# Substitutions at an antibody interface with a PPOX class F420-dependent enzyme

A lone tryptophan sat in a loop of the target site, which also held aliphatic, polar and charged side chains. The target was a PPOX class F420-dependent enzyme from Actinomycetota, and the binder an antibody Fv.

Target: MTLNPEVRRAFDSTALAHLATVLPDGSPHSIPLWVGTRGDHIVFLTGPQSRKARNLRRDPRVALSVAPADNPYQPVIVRGRVVEWIEGDAAWEIIDEISTKYIGQPYSREQDRVVLVVEAEHQTVGLT

Starting binder: VH: QITLKESGPTLVKPTQTLTLTCTFSGFSFYEVLQRDSWIRQPPGKALEWLASIYANGGKAYNPSLKSRLTVTKDTSKNQVVLTMTNMDPVDTATYYCARYYDMDSGYWGQGTLVTVSS VL: DIQMTQSPSSLSTSVGDRVTITCRASQDISYNLAWYQQKPGKAPKLLIYDADGLKSGVASRFSGSGSGTDFTFTISSLQPEDVATYFCQQYDTPPYTFGQGTKLEIK

Folding the sequences together gives this model.
């Protein structure tokens, strides 16, 4: 699904995204994180054994929201699924781009990280 | 290599203020979900969380000790500092610093024993 | 404050035996529980996070399970190097609290 321009702008901004995943008992889990875009996909990094990573291996469904700093009352909301897990040098290129966006520096290599690629299935702009 | 090192006095007299510094090596910057914590362990007793400081500068304190604790950070020096006022012999413990990004990415210092006696 | 009740307080068993330690939280902490190993004079070492996640580099004989208020830590086959004190810790709600520990010894 092609990203709506307002959605792309929000996910390319320095605002944090809030990721929702499903816990083993079916209840929701939510956590803020760094995010970016790659083509028409939303991408984020995580530890490969983090709570969110383990949730997504079992159930790939996600919801993501961003409240842009310049217009926090017009958030963007995406529902979708993880369609790809990227490791190795390809992942680190994406990770460094995300890190440079948020803090102006490449990411530290001391931590094991993977990139999860989200395909949007629904996109909403603004509060209704 | 990632390391955390606690430094400060090993002997403190009752009523004095303790200042401990945690120095992080092998870390080049603070990350968005980072949490730095101070934890102590009296000899032969359970661990006790004291304070945490988050990437955005937010702080949390153990309520039983809150009036005595201050945690600060200096990102340019890769340091987190704990100050504890009005020390008492019951505060004798090994003091640890720890850093977490997620729970799967946690690092502890080796600890420093602080003895409080006259 | 959330109290963490750990049981047993000590355990003596044989190399190769299965070890089980339990931790009960005084209120629902979801999956926000960690297990640590501590040897004398050393800092605690994280073994298990988020109730059942194995920390990278930790031996696969260690495992955790549970959610809510009841949690279990297991060593599938005790090794000599596993002699230590084991703690649970909740990180759901400050103050983050620890169990009193279980001293594990070999007969």
């Amino acid at each position: 699904m092609t990203l709506n321009p307002e959605v792309r702008r929000a996910f390319d901004s320095t605002a944090l995204a809030h990721l929702a995943t499903v816990l083993p008992d079916g209840s929701p889990h939510s956590i803020p994180l760094w995010v970016g875009t790659r083509g028409d996909h939303i991408v984020f990094l995580t530890g490969p054994q983090s709570r969110k990573a383990r949730n997504l291996r079992r159930d790939p469904r996600v919801a993501l929201s961003v409240a842009p700093a310049d217009n926090p009352y017009q958030p963007v909301i995406v529902r979708g699924r993880v369609v790809e897990w990227i490791e190795g040098d390809a992942a680190w290129e994406i990770i460094d781009e995300i890190s440079t966006k948020y803090i102006g520096q490449p990411y530290s290599r001391e931590q094991d990280r993977v990139v999860l690629v989200v395909e949007a299935e629904h996109q909403t702009v603004g509060l209704t | 290599q990632i390391t955390l090192k606690e430094s400060g006095p090993t002997l403190v007299k009752p009523t004095q203020t303790l200042t401990l510094t945690c120095t992080f090596s092998g870390f080049s910057f603070y990350e968005v979900l980072q949490r730095d914590s101070w934890i102590r362990q009296p000899p032969g007793k359970a661990l006790e969380w004291l304070a945490s400081i988050y990437a955005n500068g937010g702080k949390a304190y153990n309520p039983s000790l809150k009036s005595r604790l201050t945690v600060t950070k200096d990102t340019s020096k890769n340091q987190v500092v704990l100050t504890m006022t009005n020390m008492d012999p019951v505060d004798t413990a090994t003091y640890y610093c720890a850093r977490y990004y997620d729970m799967d990415s946690g690092y502890w210092g080796q600890g420093t024993l602080v003895t409080v006696s006259s | 404050d959330i109290q963490m009740t750990q049981s047993p307080s000590s355990l003596s068993t044989s190399v190769g035996d299965r070890v089980t330690i339990t931790c009960r939280a005084s209120q629902d902490i979801s999956y926000n529980l960690a297990w640590y190993q501590q040897k004398p004079g050393k800092a605690p070492k994280l073994l298990i996070y988020d109730a059942d996640g194995l920390k990278s580099g930790v031996a696969s004989r260690f495992s955790g399970s549970g959610s809510g208020t009841d949690f279990t830590f297991t060593i599938s086959s005790l090794q000599p190097e596993d002699v230590a004190t084991y703690f649970c810790q909740q990180y759901d709600t400050p103050p983050y609290t620890f169990g009193q520990g279980t001293k594990l010894e070999i007969k």

All structures were computed, and each outcome was inferred from a predicted interface rather than measured. Numbering runs sequentially along each chain. Binder residues are marked heavy or light, and unmarked residues belong to the target. Each design was made from, and compared with, the best so far, called the template.

## Heavy D102S, light Y31N/D50P

Heavy D102S with light Y31N/D50P had a strongly negative predicted effect, leaving no reliable pose. Heavy Asp102 had paired with Lys52, light Tyr31 had rested against Pro24, and light Asp50 had hydrogen-bonded to Arg51 through its backbone. Lost charge and proline's backbone constraints were both plausible causes.

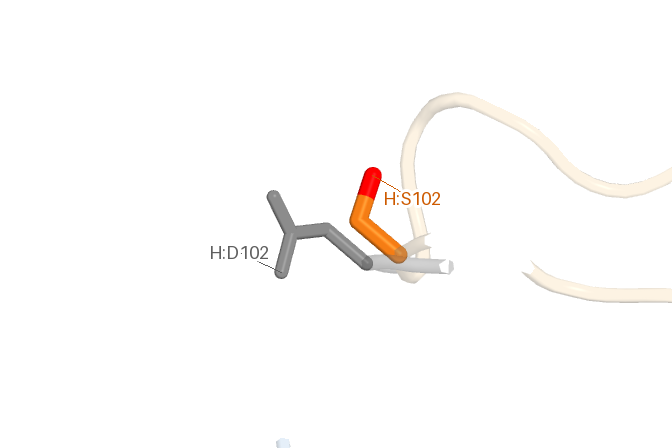
Heavy D102S, old side chain gray and new orange, with no target residue (blue elsewhere) near enough to draw. The close-ups each come from a single predicted structure, whose polar contacts are dashed; the text goes by what most predictions agree on, which may be fewer bonds.

## Heavy F29M/L33K, light D50W

Computed binding went down sharply with heavy F29M/L33K and light D50W, and the binder's placement became uncertain. Heavy Leu33 had covered Ile31 and Pro32, a nonpolar patch probably ill suited to lysine. The contacts of heavy Phe29 with Ile103 and light Asp50 with Arg51 were also at stake.

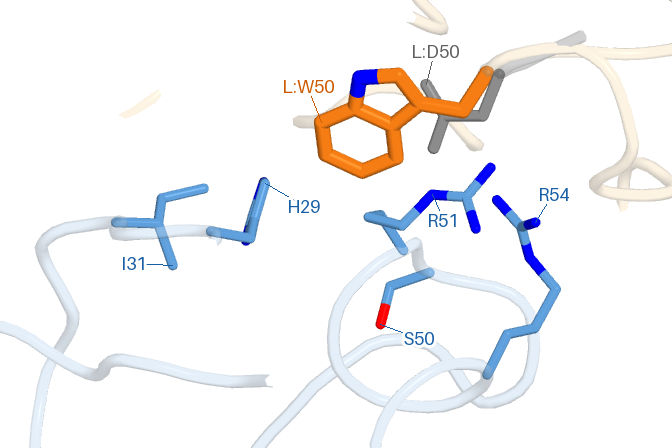
Light D50W with target Ile31, Ser50, Arg51 and Arg54.

## Heavy G26A/D104N, light Y31A/D50I

The design bearing heavy G26A/D104N and light Y31A/D50I greatly underperformed in silico. It gave up two carboxylates near basic residues: heavy Asp104, bonded to the Ser50 backbone, and light Asp50, beside Arg51. Without a dependable new pose, that explanation remained tentative.

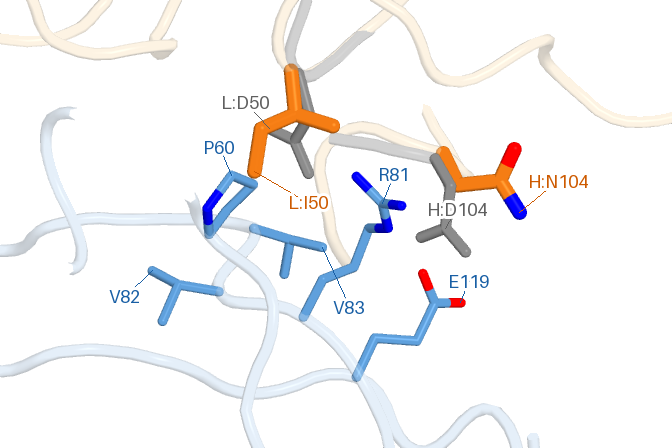
Light D50I and heavy D104N, old binder overlaid on the new pose, with target Pro60, Arg81 and Glu119.

## Heavy Y101L/D102N, light S30L/Y31L

The modelled interface deteriorated severely under heavy Y101L/D102N and light S30L/Y31L, and no trustworthy arrangement emerged. Neutral asparagine could not preserve the salt bridge to Lys52, and the tyrosines lying against Gln111 and Pro24 disappeared at the same time.

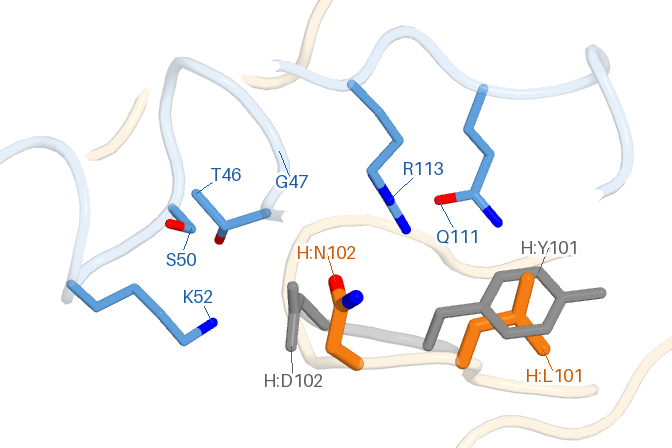
Heavy Y101L/D102N with target Lys52, Gln111 and Arg113.

## Heavy F29L/A60D

Heavy F29L/A60D raised computed binding and was carried forward. Heavy Phe29 had lain against Ile103, whereas the smaller leucine met Tyr107 and Ser108, perhaps letting its loop settle differently. Heavy position 60 made no lasting contact before or after, although its contribution was not tested separately.

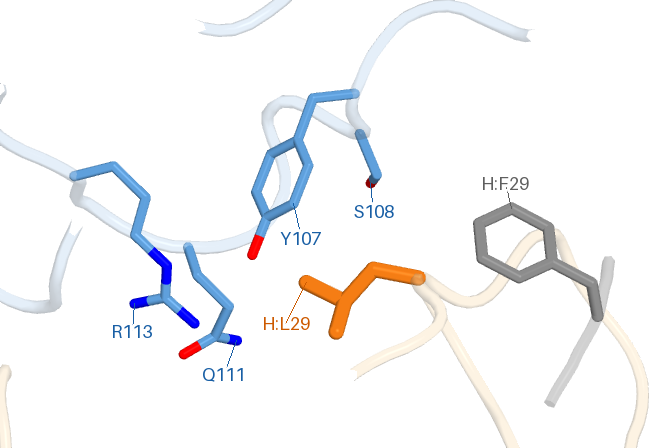
Heavy F29L, old binder overlaid on the new pose, with target Tyr107, Ser108, Gln111 and Arg113.

## Heavy L29F/E31R/D102N/Y107N

The predicted effect of heavy L29F/E31R/D102N/Y107N was strongly negative, with the pose left unresolved. In the template, heavy Glu31 bonded to target Tyr107 and paired with Arg113, which would probably repel an arginine. The design also undid the leucine substitution and removed heavy Tyr107, a hydrogen-bond partner of Gln111.

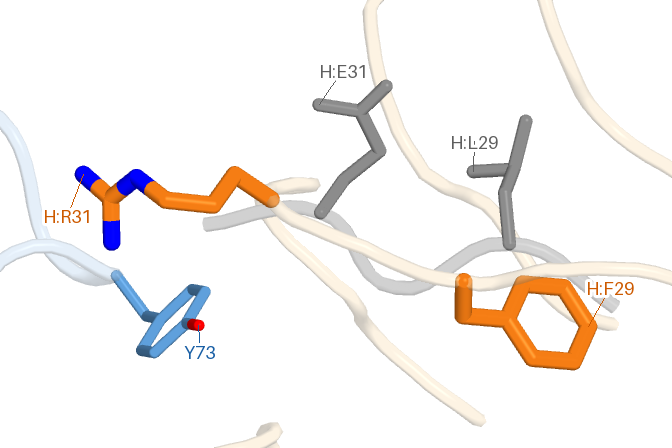
Heavy L29F/E31R, old binder overlaid on the new pose, with target Tyr73.

## Heavy Y101D/M103S/S105G, light Y96W

With heavy Y101D/M103S/S105G and light Y96W, the modelled interface improved, giving a new template. Heavy Met103 had lacked a stable partner, but serine hydrogen-bonded to Thr46 and the Gly47 backbone, suggesting that a small polar group fitted there. Heavy Asp101 lay just within reach of Arg113. Heavy Gly105 lost the former serine's bond to Gln111, while heavy Gly26 and heavy Ser28 gained bonds to Ser108. No single substitution could be credited.

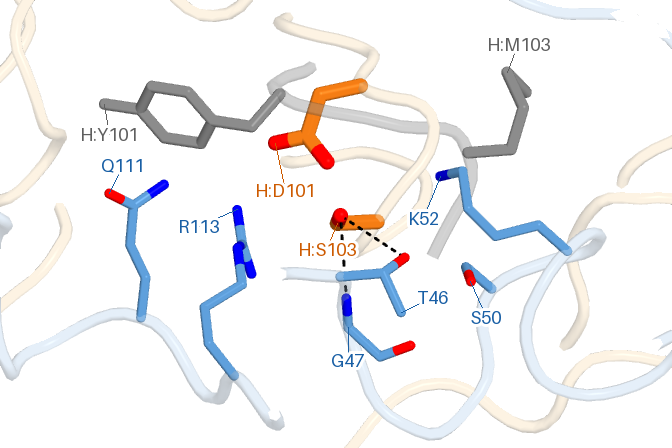
Heavy Y101D/M103S, old binder overlaid on the new pose, with target Thr46, Gly47, Gln111 and Arg113.

## Light S30E/P95A

Light S30E/P95A left computed binding essentially unchanged and was not retained. Neither position consistently reached the target. Heavy Val32 lost contact with Leu33 and Trp34 at no evident net cost.

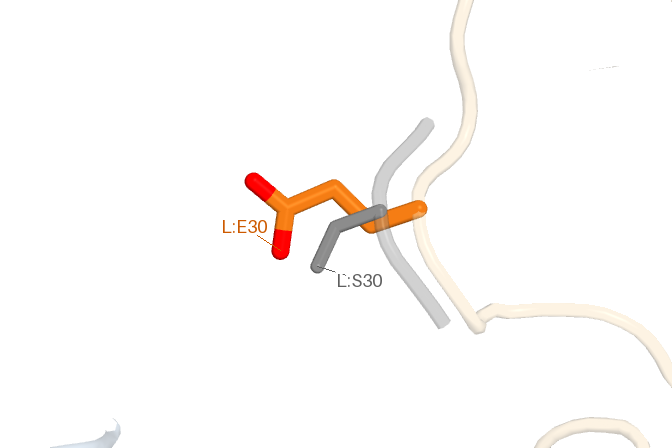
Light S30E, with no target residue near enough to draw.

## Heavy S28M/Y30F

Heavy S28M/Y30F performed about as well as the template in silico, so the template stayed. Methionine gave up serine's side-chain bonds to Ser108 and Gln111 but reached Ile103, and phenylalanine settled against Trp34. Added nonpolar contact may have offset the lost hydrogen bonds.

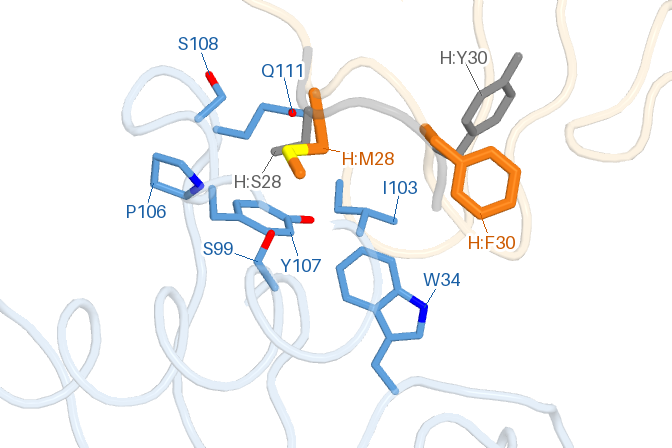
Heavy S28M/Y30F with target Trp34, Ile103, Tyr107, Ser108 and Gln111.

## Heavy L33W/S103L

Computed binding went down with heavy L33W/S103L. Tryptophan covered Ile31 and Pro32 as leucine had, gaining no new partner. Heavy Leu103 touched Thr46 and Arg113 but lacked serine's bonds to Thr46 and Gly47, the likelier source of the loss.

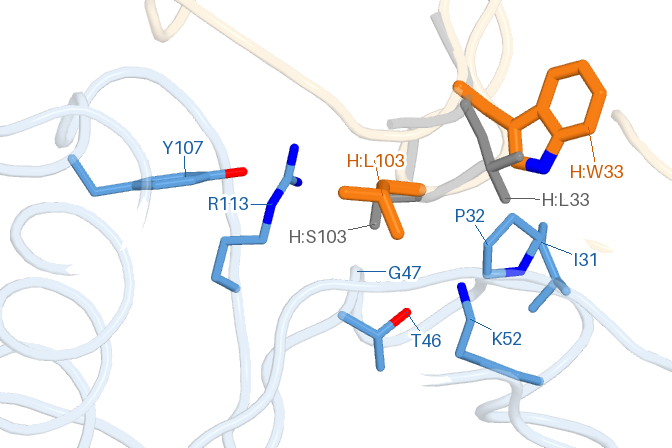
Heavy L33W/S103L with target Ile31, Pro32, Thr46, Gly47 and Arg113.

## Heavy D102E/D104G

Heavy D102E/D104G made the modelled interface deteriorate sharply, leaving no credible pose. The two aspartates had formed salt bridges with Lys52 and Arg113, respectively. Glycine removed one charge, and the longer glutamate may have misplaced the other.

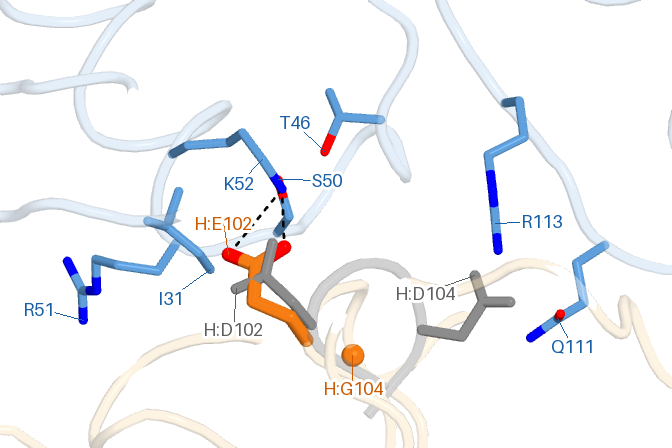
Heavy D102E/D104G with target Ser50, Lys52, Gln111 and Arg113.

## Heavy A55P, light S30E/A51T

The design bearing heavy A55P and light S30E/A51T outperformed the template in silico and replaced it. Direct contacts explained little: light Glu30 only grazed Leu23, light Thr51 brushed Arg51, and heavy Pro55 had no regular partner. Elsewhere, heavy Leu29 reached Gln105 and heavy Glu31 displaced heavy Val32 as a partner of Trp34, suggesting an indirect adjustment.

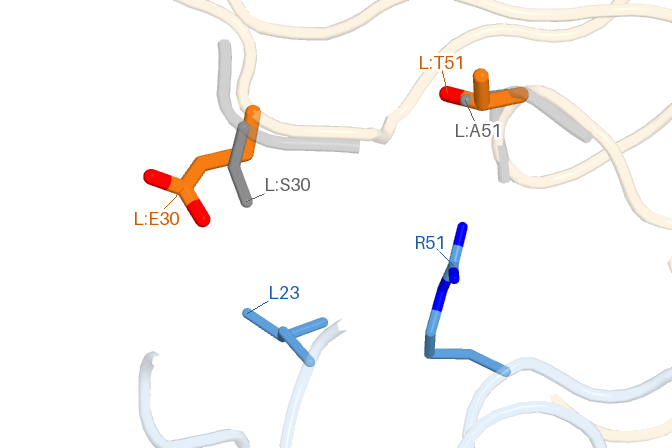
Light S30E/A51T with target Leu23 and Arg51.

## Heavy S28D/Y30M, light Y31E

Heavy S28D/Y30M with light Y31E lowered computed binding steeply, and the binder could not be placed reliably. Heavy Ser28 had bonded to Gln111 and the Ser108 backbone, while light Tyr31 had lain against Leu23 and Arg51. Because an earlier design tolerated heavy Met28, added charge or lost aromatic packing seemed likelier causes than the missing serine hydroxyl.

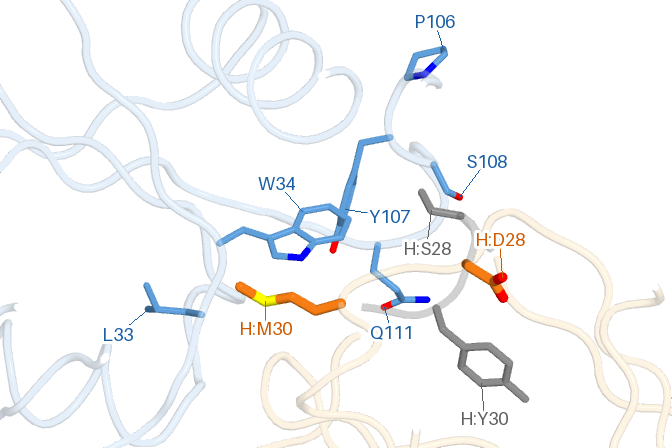
Heavy S28D/Y30M with target Trp34, Tyr107, Ser108 and Gln111.

## Heavy S28R/D102W/S103Q, light D50W

Combining heavy S28R/D102W/S103Q with light D50W had a large negative predicted effect and yielded no convincing pose. Tryptophans replaced aspartates that had paired with Lys52, Arg51 and Arg54, and longer side chains replaced two hydrogen-bonding serines. Crowding and lost charge complementarity may both have contributed.

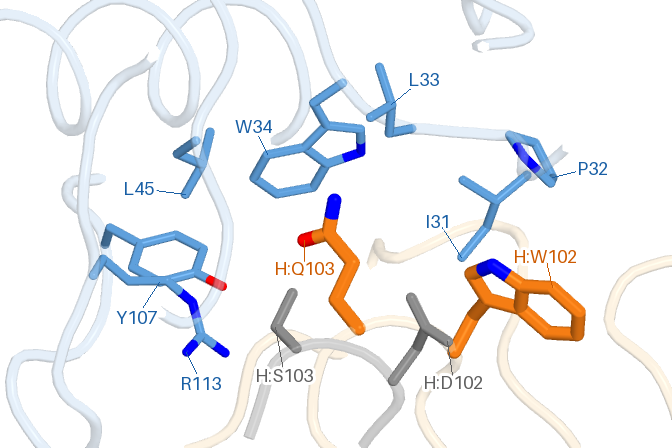
Heavy D102W/S103Q with target Pro32, Trp34, Tyr107 and Arg113.

## Heavy F27H/S28G, light Y49I/T51N

The modelled interface deteriorated with heavy F27H/S28G and light Y49I/T51N. Heavy Gly28 kept none of serine's contacts with Tyr107, Ser108 and Gln111, and heavy His27 met Gln105 instead of Gln111. Light Ile49 scarcely reached Gln49, which tyrosine had held through packing and a hydrogen bond. Either chain could have been responsible.

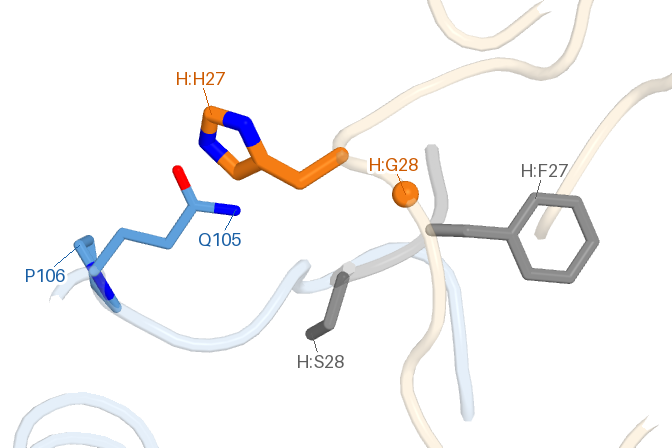
Heavy F27H/S28G, old binder overlaid on the new pose, with target Gln105 and Pro106.

## Heavy E31Y/V32W, light Y49P

Heavy E31Y/V32W with light Y49P underperformed by a wide margin in silico. Heavy Tyr31 lay against Tyr107 but lost glutamate's hydrogen bond there and its salt bridge to Arg113. Light Pro49 let go of Gln49. Heavy Trp32 added contact with Trp34, evidently without compensating.

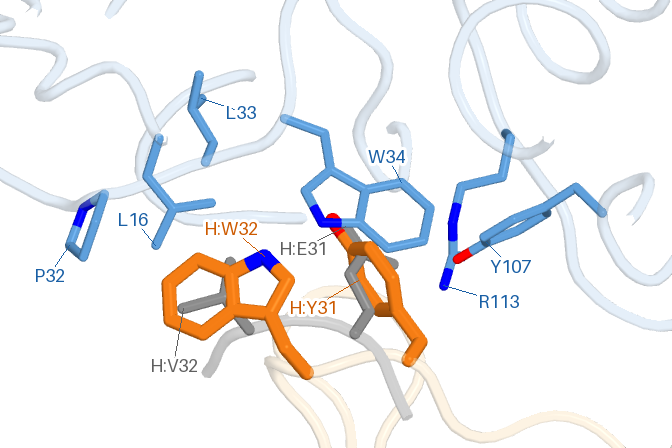
Heavy E31Y/V32W with target Leu16, Trp34, Tyr107 and Arg113.

## Light Y49T/D50E

The predicted effect of light Y49T/D50E was negative. Threonine lost tyrosine's hold on Gln49, probably for lack of reach. Glutamate kept the salt bridge to Arg51 but not to Arg54, suggesting that side-chain length mattered alongside charge.

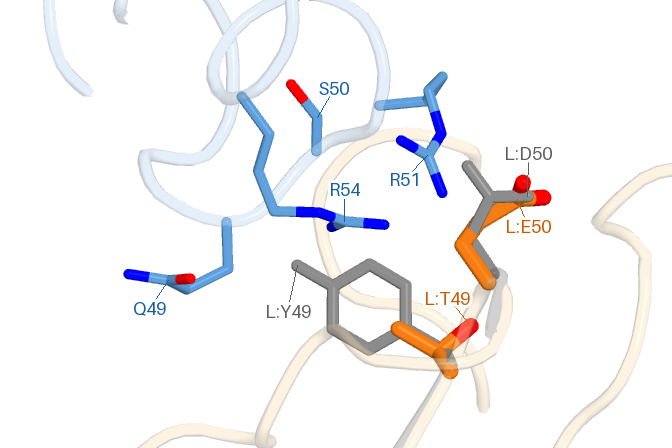
Light Y49T/D50E with target Gln49, Ser50, Arg51 and Arg54.

## Heavy F29L/A55P/A60D/Y101D/M103S/S105G, light S30E/A51T/Y96W

These accumulated substitutions made up the best design. It far outperformed the starting binder in silico, although its interface was predicted with only moderate confidence.

Final binder: VH: QITLKESGPTLVKPTQTLTLTCTFSGFSLYEVLQRDSWIRQPPGKALEWLASIYPNGGKDYNPSLKSRLTVTKDTSKNQVVLTMTNMDPVDTATYYCARYDDSDGGYWGQGTLVTVSS VL: DIQMTQSPSSLSTSVGDRVTITCRASQDIEYNLAWYQQKPGKAPKLLIYDTDGLKSGVASRFSGSGSGTDFTFTISSLQPEDVATYFCQQYDTPPWTFGQGTKLEIK

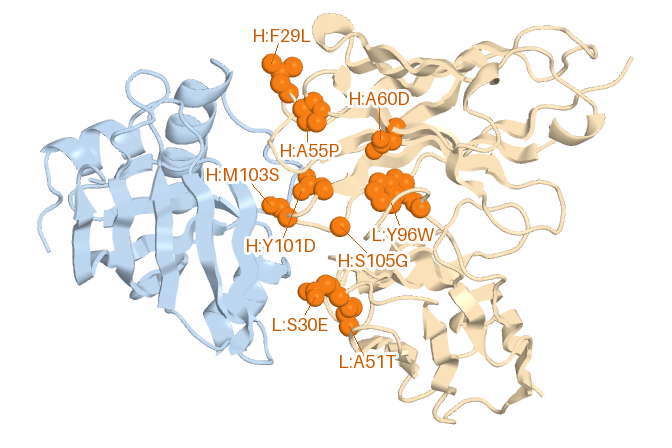
The final complex, target pale blue and binder pale orange, with substituted side chains as orange spheres.

The predictions favored carboxylates facing the target's basic residues: heavy Glu31, heavy Asp101 and heavy Asp104 at Arg113, heavy Asp102 at Lys52, and light Asp50 and light Asp52 at Arg51 and Arg54. They also favored a small hydrogen-bonding side chain at heavy 103, beside Thr46 and Gly47. Serine suited heavy 28, where methionine also appeared tolerable.

Around these polar contacts, the preferred model placed aliphatic residues at heavy 29, 32 and 33 against Ile103, Leu16 and the Ile31–Leu33 strand, and tyrosines at light 31 and 49 against Leu23 and Gln49. Because substitutions always came in groups, each preference remained an inference. The predictions argued against removing or lengthening the paired aspartates, enlarging heavy Ser103, and replacing heavy Glu31 or either of those light-chain tyrosines.